Researcher: The target is a glutaredoxin domain-containing protein from Armatimonadota.

Target sequence: MKILVYSTDWCSDCVRSKRLLKREGLVFQEIDIEEVPHSEDEMKVLNGGSRKIPTILIESESGRDILIEPSDPDLKSALNRHRTNG

Starting nanobody, numbered sequentially along the chain: EVQLVESGGGLVQPGGSLRLSCAASGRSLSDDSGGWYRQAPGKGRELVAGISSVGDRTGYADSVKGRFTISRDNAKNTLYLQMNSLRPEDTAVYYCAFLDVRYRGGLWEPYFYWGQGTLVTVSS

Modeller: All structures and binding outcomes here are computed, not measured.

Researcher: What happens with the binder mutations Gly50 to Lys in CDR2 and Leu107 to Val in CDR3?

Modeller: Computed binding drops sharply, and no reliable pose emerges. Gly50 originally skims the target's Gly48 and Gly49 loop, while Leu107 grazes target Gln29. There may be no room for lysine beside that loop.

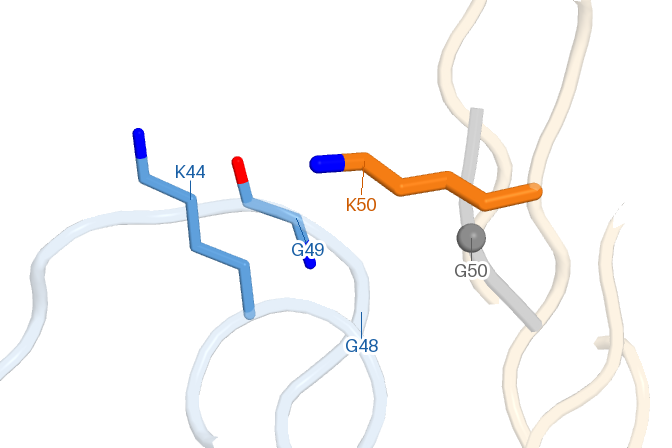
Gly50 to Lys near target Lys44, Gly48 and Gly49, with old side chains gray, new ones orange and target residues blue. Throughout, dashed lines are the polar contacts of just the one model drawn; some don't hold up in repeat predictions, and the text doesn't count them.

Researcher: What about Ser33 to Ile in CDR1, Gly50 to Ser and Leu99 to Tyr in CDR3?

Modeller: The predicted effect is strongly negative, leaving the pose uncertain. In the starting design, Ser33 rests on target Val45, and Leu99 lies against Glu42, Val45 and Leu46 of the same helix. All three replacements are larger, so crowding is plausible.

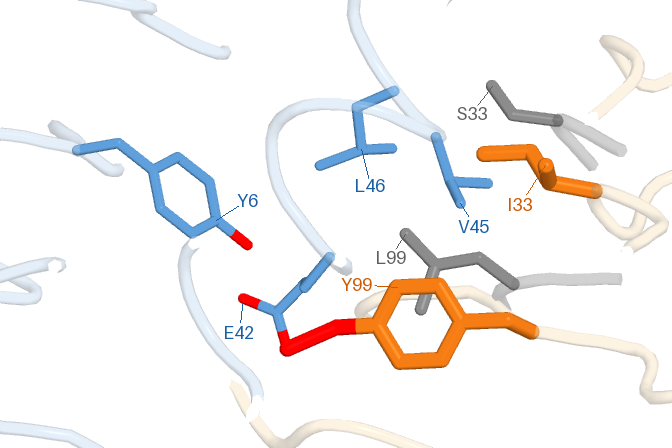
Leu99 to Tyr and Ser33 to Ile beside target Glu42, Val45 and Leu46.

Researcher: And Gly50 to Glu, Ser52 to Arg and Phe112 to Ser?

Modeller: This variant badly underperforms in silico, with no dependable pose. Two long, charged side chains replace small residues bordering target Gly48. Serine also removes the CDR3 ring covering target Glu42 and Val45, probably sacrificing nonpolar packing.

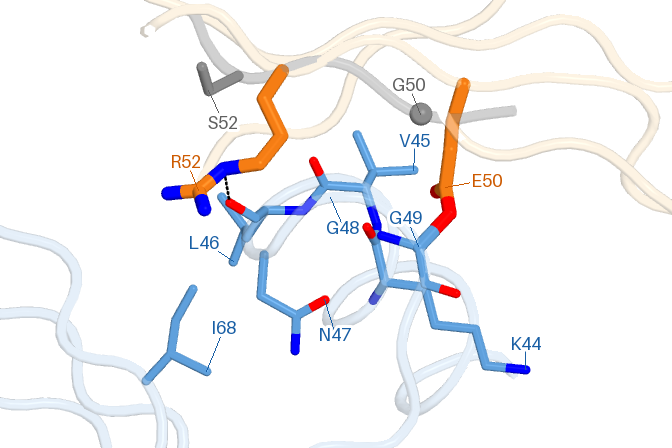
Gly50 to Glu and Ser52 to Arg around target Asn47, Gly48 and Gly49.

Researcher: How do Ser33 to Asp, Arg102 to Leu and Tyr103 to Leu fare?

Modeller: The modelled interaction gets much weaker, and the binder cannot be placed reliably. Removing CDR3's Arg102 might ease repulsion from target Arg64. However, the variant also loses Tyr103's ring against target Lys2 and puts a charge where Ser33 meets the target's nonpolar Val45.

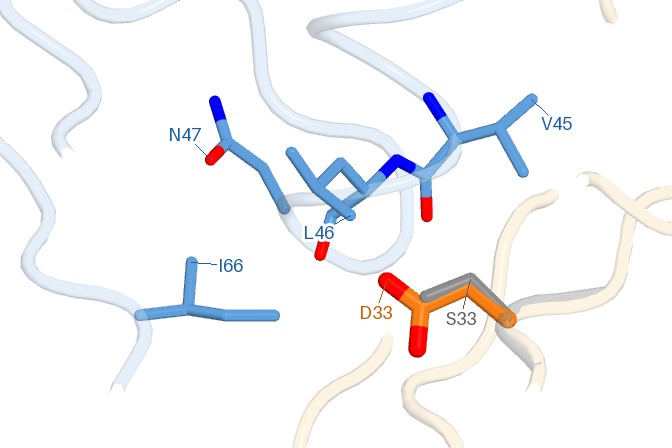
Ser33 to Asp, overlaid on the earlier pose, near target Val45 and Leu46.

Researcher: What follows from Leu99 to Ala with Trp108 to Tyr?

Modeller: The pair is predicted to be highly deleterious, with no trustworthy pose. Alanine would leave Leu99's helix patch largely uncovered. CDR3's Trp108 lies across the target's strands at Lys2, Ile3, Leu4, Gln29, Leu57 and Glu59. Tyrosine stays aromatic, so the lost leucine may matter more.

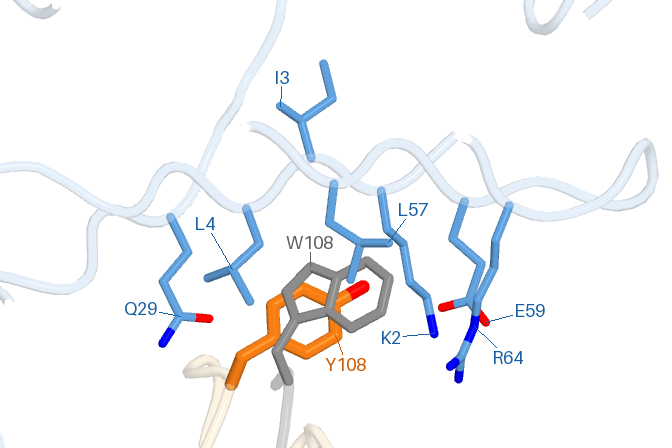
Trp108 to Tyr among target Lys2, Leu4, Gln29 and Leu57.

Researcher: What about Ser52 to Asp with Trp108 to Phe?

Modeller: Computed binding goes up, making this the current lead. Phe108 keeps tryptophan's packing partners and the backbone hydrogen bond to target Gln29, though the bond to Ile3's backbone disappears. Asp52 has no steady contact, and binder Leu107 now settles against Gln29. Perhaps the smaller ring fits better, but neither mutation is isolated.

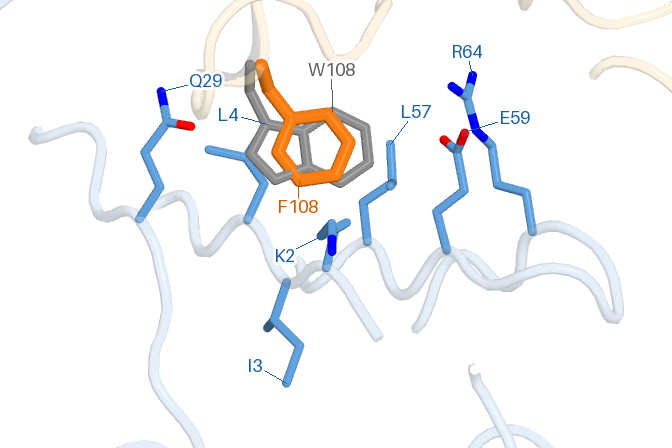
Trp108 to Phe beside target Ile3, Leu4, Gln29 and Leu57.

Researcher: And Tyr103 to Trp, Leu107 to Tyr and Tyr111 to Gln, all in CDR3?

Modeller: This variant outperforms the current lead in silico and replaces it. Trp103 still lies on target Lys2, where a broader ring could cover more of the lysine's carbon chain. Tyr107 only brushes Gln29, and position 111 has no steady contact before or after. Binder Pro110 gains packing on target Ile31. The credit cannot be divided.

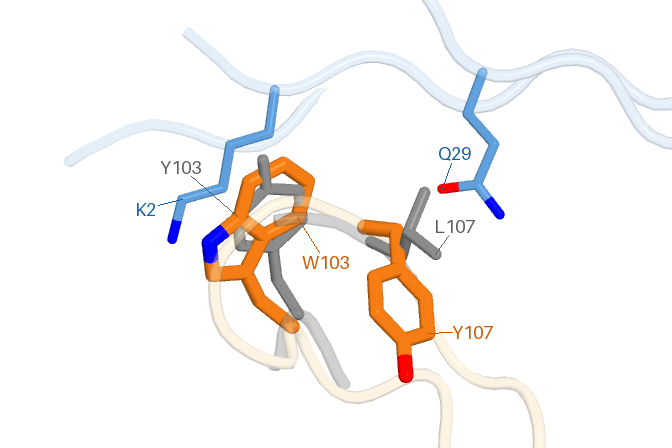
Tyr103 to Trp and Leu107 to Tyr with target Lys2 and Gln29.

Researcher: What do Asp32 to Asn, Val54 to Ser and Glu109 to Val do, one in each CDR?

Modeller: The modelled interaction gets stronger, so all three carry into the current lead. None of these positions touches the target steadily, before or after, and Pro110 loses its contact with target Ile31. The contacts do not explain the gain.

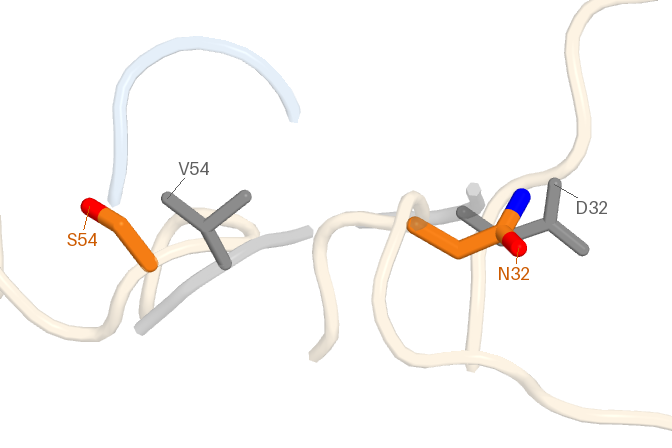
Asp32 to Asn and Val54 to Ser, with no target residue close enough to draw.

Researcher: How about Asp52 to Thr, Leu99 to Gln and Val101 to Thr?

Modeller: Computed binding falls steeply, without a convincing pose. In the current lead, Asp52 only grazes target Leu46 and Gly48, while Leu99 covers the helix and CDR3's Val101 presses on target Leu57. Making those last two polar probably weakens the hydrophobic packing.

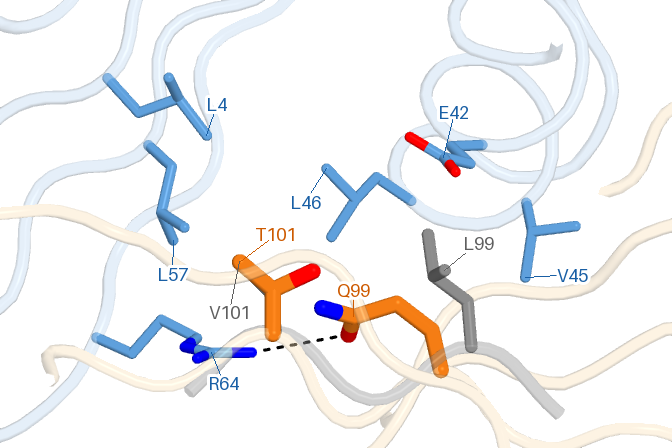
Leu99 to Gln and Val101 to Thr near target Val45, Leu46 and Leu57.

Researcher: And Trp103 to Phe with Tyr107 to Arg?

Modeller: The combination is predicted to be neutral, so the current lead stays. Phe103 keeps a ring against target Lys2, and Arg107 skims Gln29 just as tyrosine does. This suggests that either ring serves at 103 and that 107 is permissive.

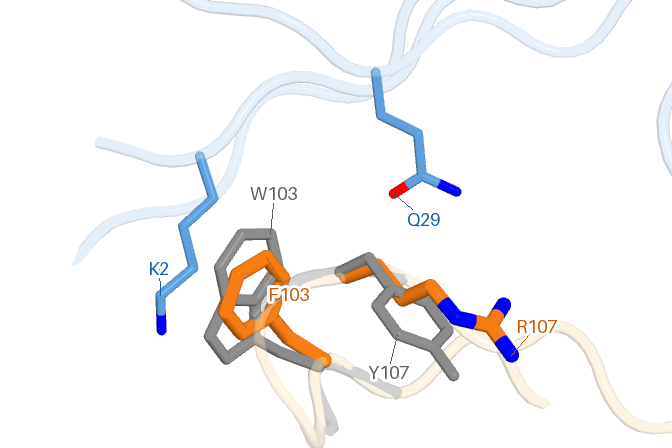
Trp103 to Phe and Tyr107 to Arg beside target Lys2 and Gln29.

Researcher: What comes of Arg57 to Ser in CDR2, Val101 to Thr and Phe112 to Ile?

Modeller: The predicted effect is strongly negative. Serine gives up Arg57's hydrogen bond to the backbone of target Asn47 and its packing on Ile68. Ile112 still touches Asp41 and Glu42 but loses Val45, while Thr101 retains Leu57 and a hydrogen bond to Arg64. Framework Tyr37 gains hydrogen bonds to target Asp41, and Pro110 regains Ile31, apparently without making up the losses.

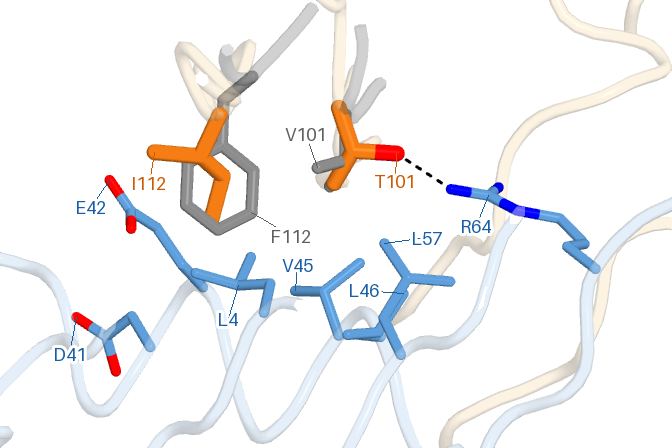
Phe112 to Ile and Val101 to Thr near target Glu42, Val45, Leu57 and Arg64.

Researcher: What about Pro110 to Lys and Phe112 to Arg?

Modeller: The modelled interaction weakens greatly, and no clear pose remains. Both original residues lie against target Glu42, and Phe112 also covers Asp41 and Val45. Positive charges might seem suited to those acids, but the result suggests that the rings' shape and packing count for more.

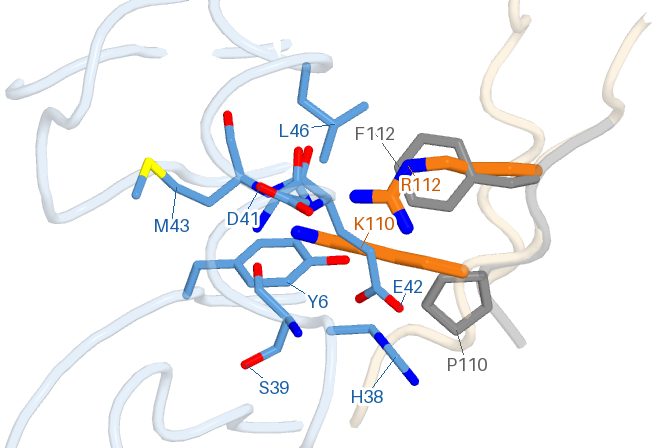
Pro110 to Lys and Phe112 to Arg, overlaid on the earlier pose, near target Asp41 and Glu42.

Researcher: And Asp52 to Asn, Leu99 to Lys and Phe108 to Leu?

Modeller: These fall far below the current lead in computed binding, with the pose unresolved. Lysine brings charge to Leu99's spot on target Val45 and Leu46, and leucine removes the flat ring spanning the strands. Either seems likelier to matter than the mild change at 52.

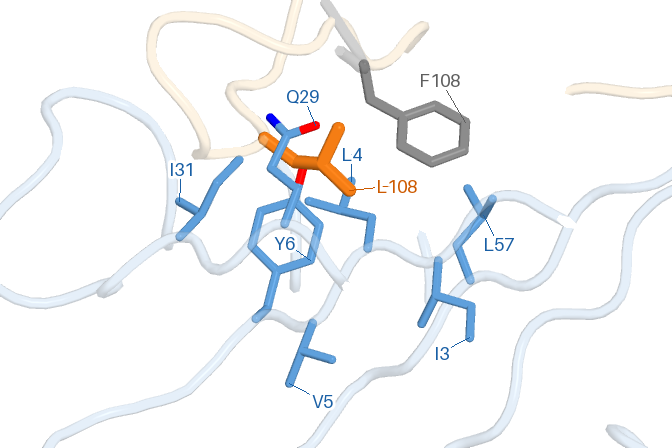
Phe108 to Leu, overlaid on the earlier pose, near target Leu4, Gln29 and Leu57.

Researcher: How do Leu99 to Trp, Val101 to Asp and Pro110 to Leu do?

Modeller: Computed binding goes down heavily, and the pose shifts. Trp99 keeps target Glu42 and Val45 but loses Leu46. Asp101 retains the backbone hydrogen bond to Arg64 but leaves Leu57. Leu110 adds target Ser39, and other new contacts form, yet binder Ser33, Leu47 and Arg57 lose their packing on Val45, Lys44 and Ile68, respectively. Tryptophan may be too bulky here.

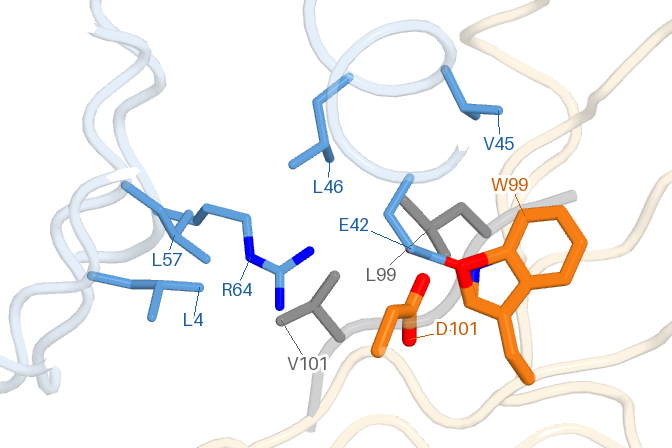
Val101 to Asp and Leu99 to Trp around target Val45, Leu46, Leu57 and Arg64.

Researcher: What about Arg57 to Asp, Gly59 to Phe and Phe112 to Tyr?

Modeller: The set is predicted to be severely deleterious, with no reliable placement. Aspartate would remove the like-charge pairing with target Lys52, but is probably too short for arginine's contacts. CDR2's Gly59 forms a backbone-to-backbone hydrogen bond with target Gly48, a close approach that a ring could obstruct. The added hydroxyl at 112 cannot be judged separately.

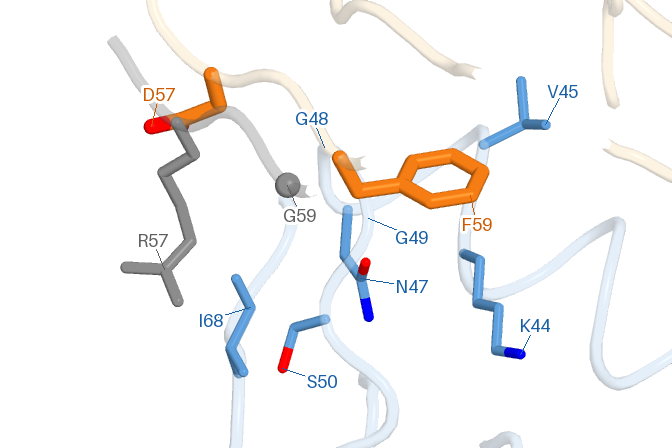
Gly59 to Phe and Arg57 to Asp near target Asn47, Gly48 and Ile68.

Researcher: And Val101 to Asp, Phe108 to Asn and Phe112 to Ala?

Modeller: The modelled interaction is far weaker, and the pose is in doubt. Valine and both rings give way to polar or small residues, which likely strips nonpolar cover from target Leu4, Leu57 and Val45 at once.

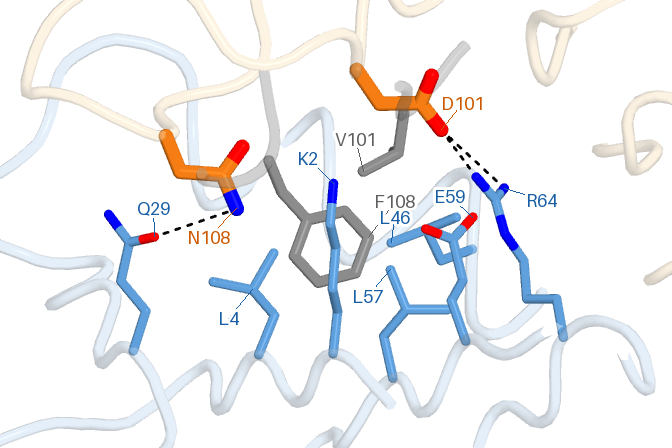
Phe108 to Asn and Val101 to Asp near target Leu4, Leu57 and Arg64.

Researcher: What happens with Trp103 to Phe, Tyr107 to Leu and Phe108 to Trp?

Modeller: This variant underperforms the current lead in silico. Phe103 stays on target Lys2, and Leu107 brushes Gln29. Trp108 restores packing on Gln29 and the hydrogen bond to Ile3's backbone, so extra contacts need not help. Since Phe103 appears in the neutral variant, suspicion falls on 107 or 108.

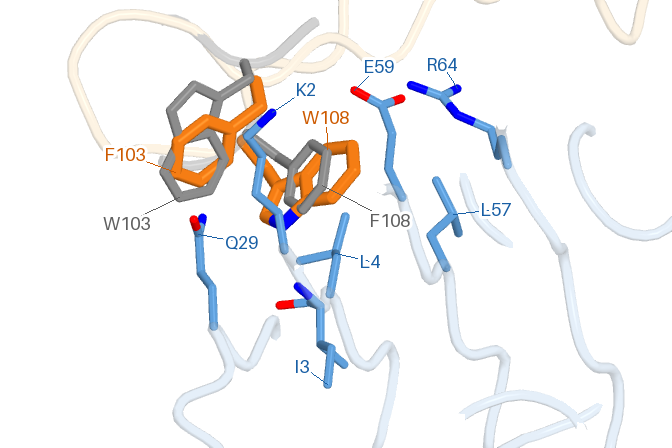
Phe108 to Trp and Trp103 to Phe beside target Lys2, Ile3 and Gln29.

Researcher: How about Ser33 to Arg, Arg57 to Gln and Phe112 to Lys?

Modeller: Computed binding plunges, and no credible pose is found. In the current lead, Ser33 both touches target Val45 and hydrogen bonds to its backbone, a snug arrangement that arginine may not fit. Glutamine shortens the reach at 57, and lysine removes the ring from the helix.

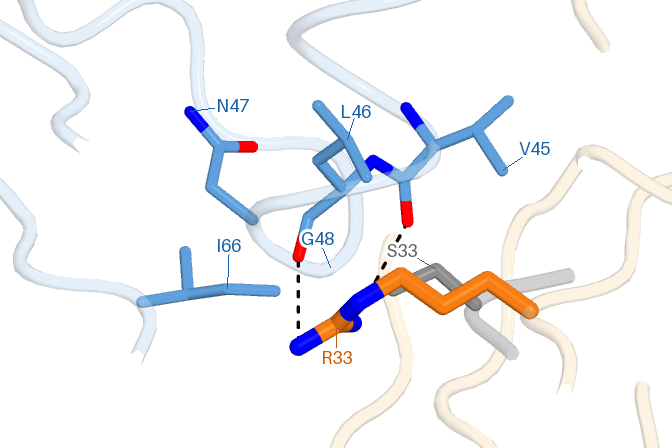
Ser33 to Arg near target Val45, Leu46 and Asn47.

Researcher: And Ser33 to Asp, Arg57 to Tyr and Phe108 to Thr?

Modeller: The predicted effect is heavily negative, with no settled pose. Aspartate lacks serine's hydroxyl for donating a hydrogen bond to target Val45, tyrosine may miss Asn47's backbone, and threonine is probably too small to span the strands.

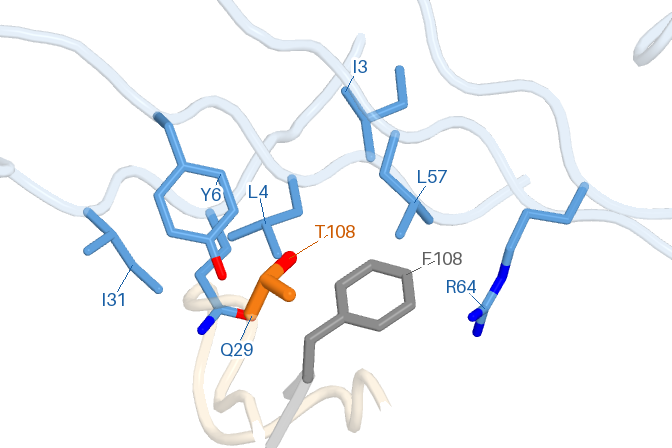
Phe108 to Thr, overlaid on the earlier pose, near target Leu4, Gln29 and Leu57.

Researcher: Which design comes out best?

Modeller: The current lead, which far outperforms the start in silico and has a confidently modelled interface. It carries Asn32, Asp52, Ser54, Trp103, Tyr107, Phe108, Val109 and Gln111.

Final sequence: EVQLVESGGGLVQPGGSLRLSCAASGRSLSDNSGGWYRQAPGKGRELVAGIDSSGDRTGYADSVKGRFTISRDNAKNTLYLQMNSLRPEDTAVYYCAFLDVRWRGGYFVPQFYWGQGTLVTVSS

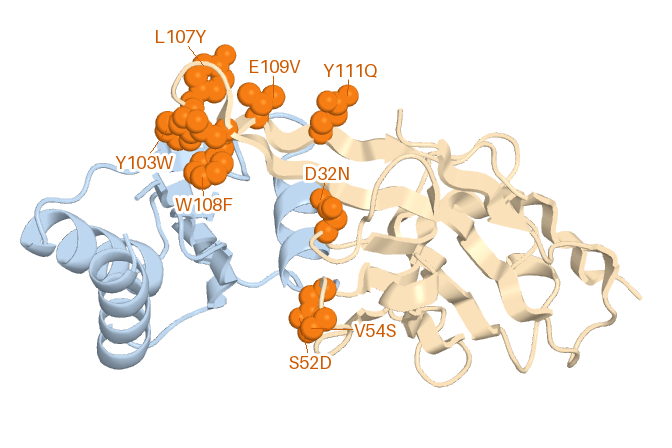
The final complex, with the target pale blue, the binder pale orange and side chains that differ from the start as orange spheres.

Researcher: What does this target want from a binder?

Modeller: The predictions favor nonpolar CDR3 side chains on two surfaces. Binder Leu99, Pro110 and Phe112 cover the target helix around Glu42 and Val45, supported by framework Tyr37 and Leu47. On the strands, they favor phenylalanine at 108 over Leu4 and Leu57, valine at 101 against Leu57, and an aromatic ring at 103 on Lys2.

They also favor keeping the hydrogen bonds to the target's backbone: small Ser33 to Val45, long Arg57 to Asn47 and Gly59 to Gly48. Peripheral positions such as 107 offer more freedom. Avoid enlarging Ser33, Gly50 or Gly59, resizing Leu99, or trading nonpolar packing for charge, even beside an oppositely charged target residue. Because every variant combines mutations, these preferences remain inferences.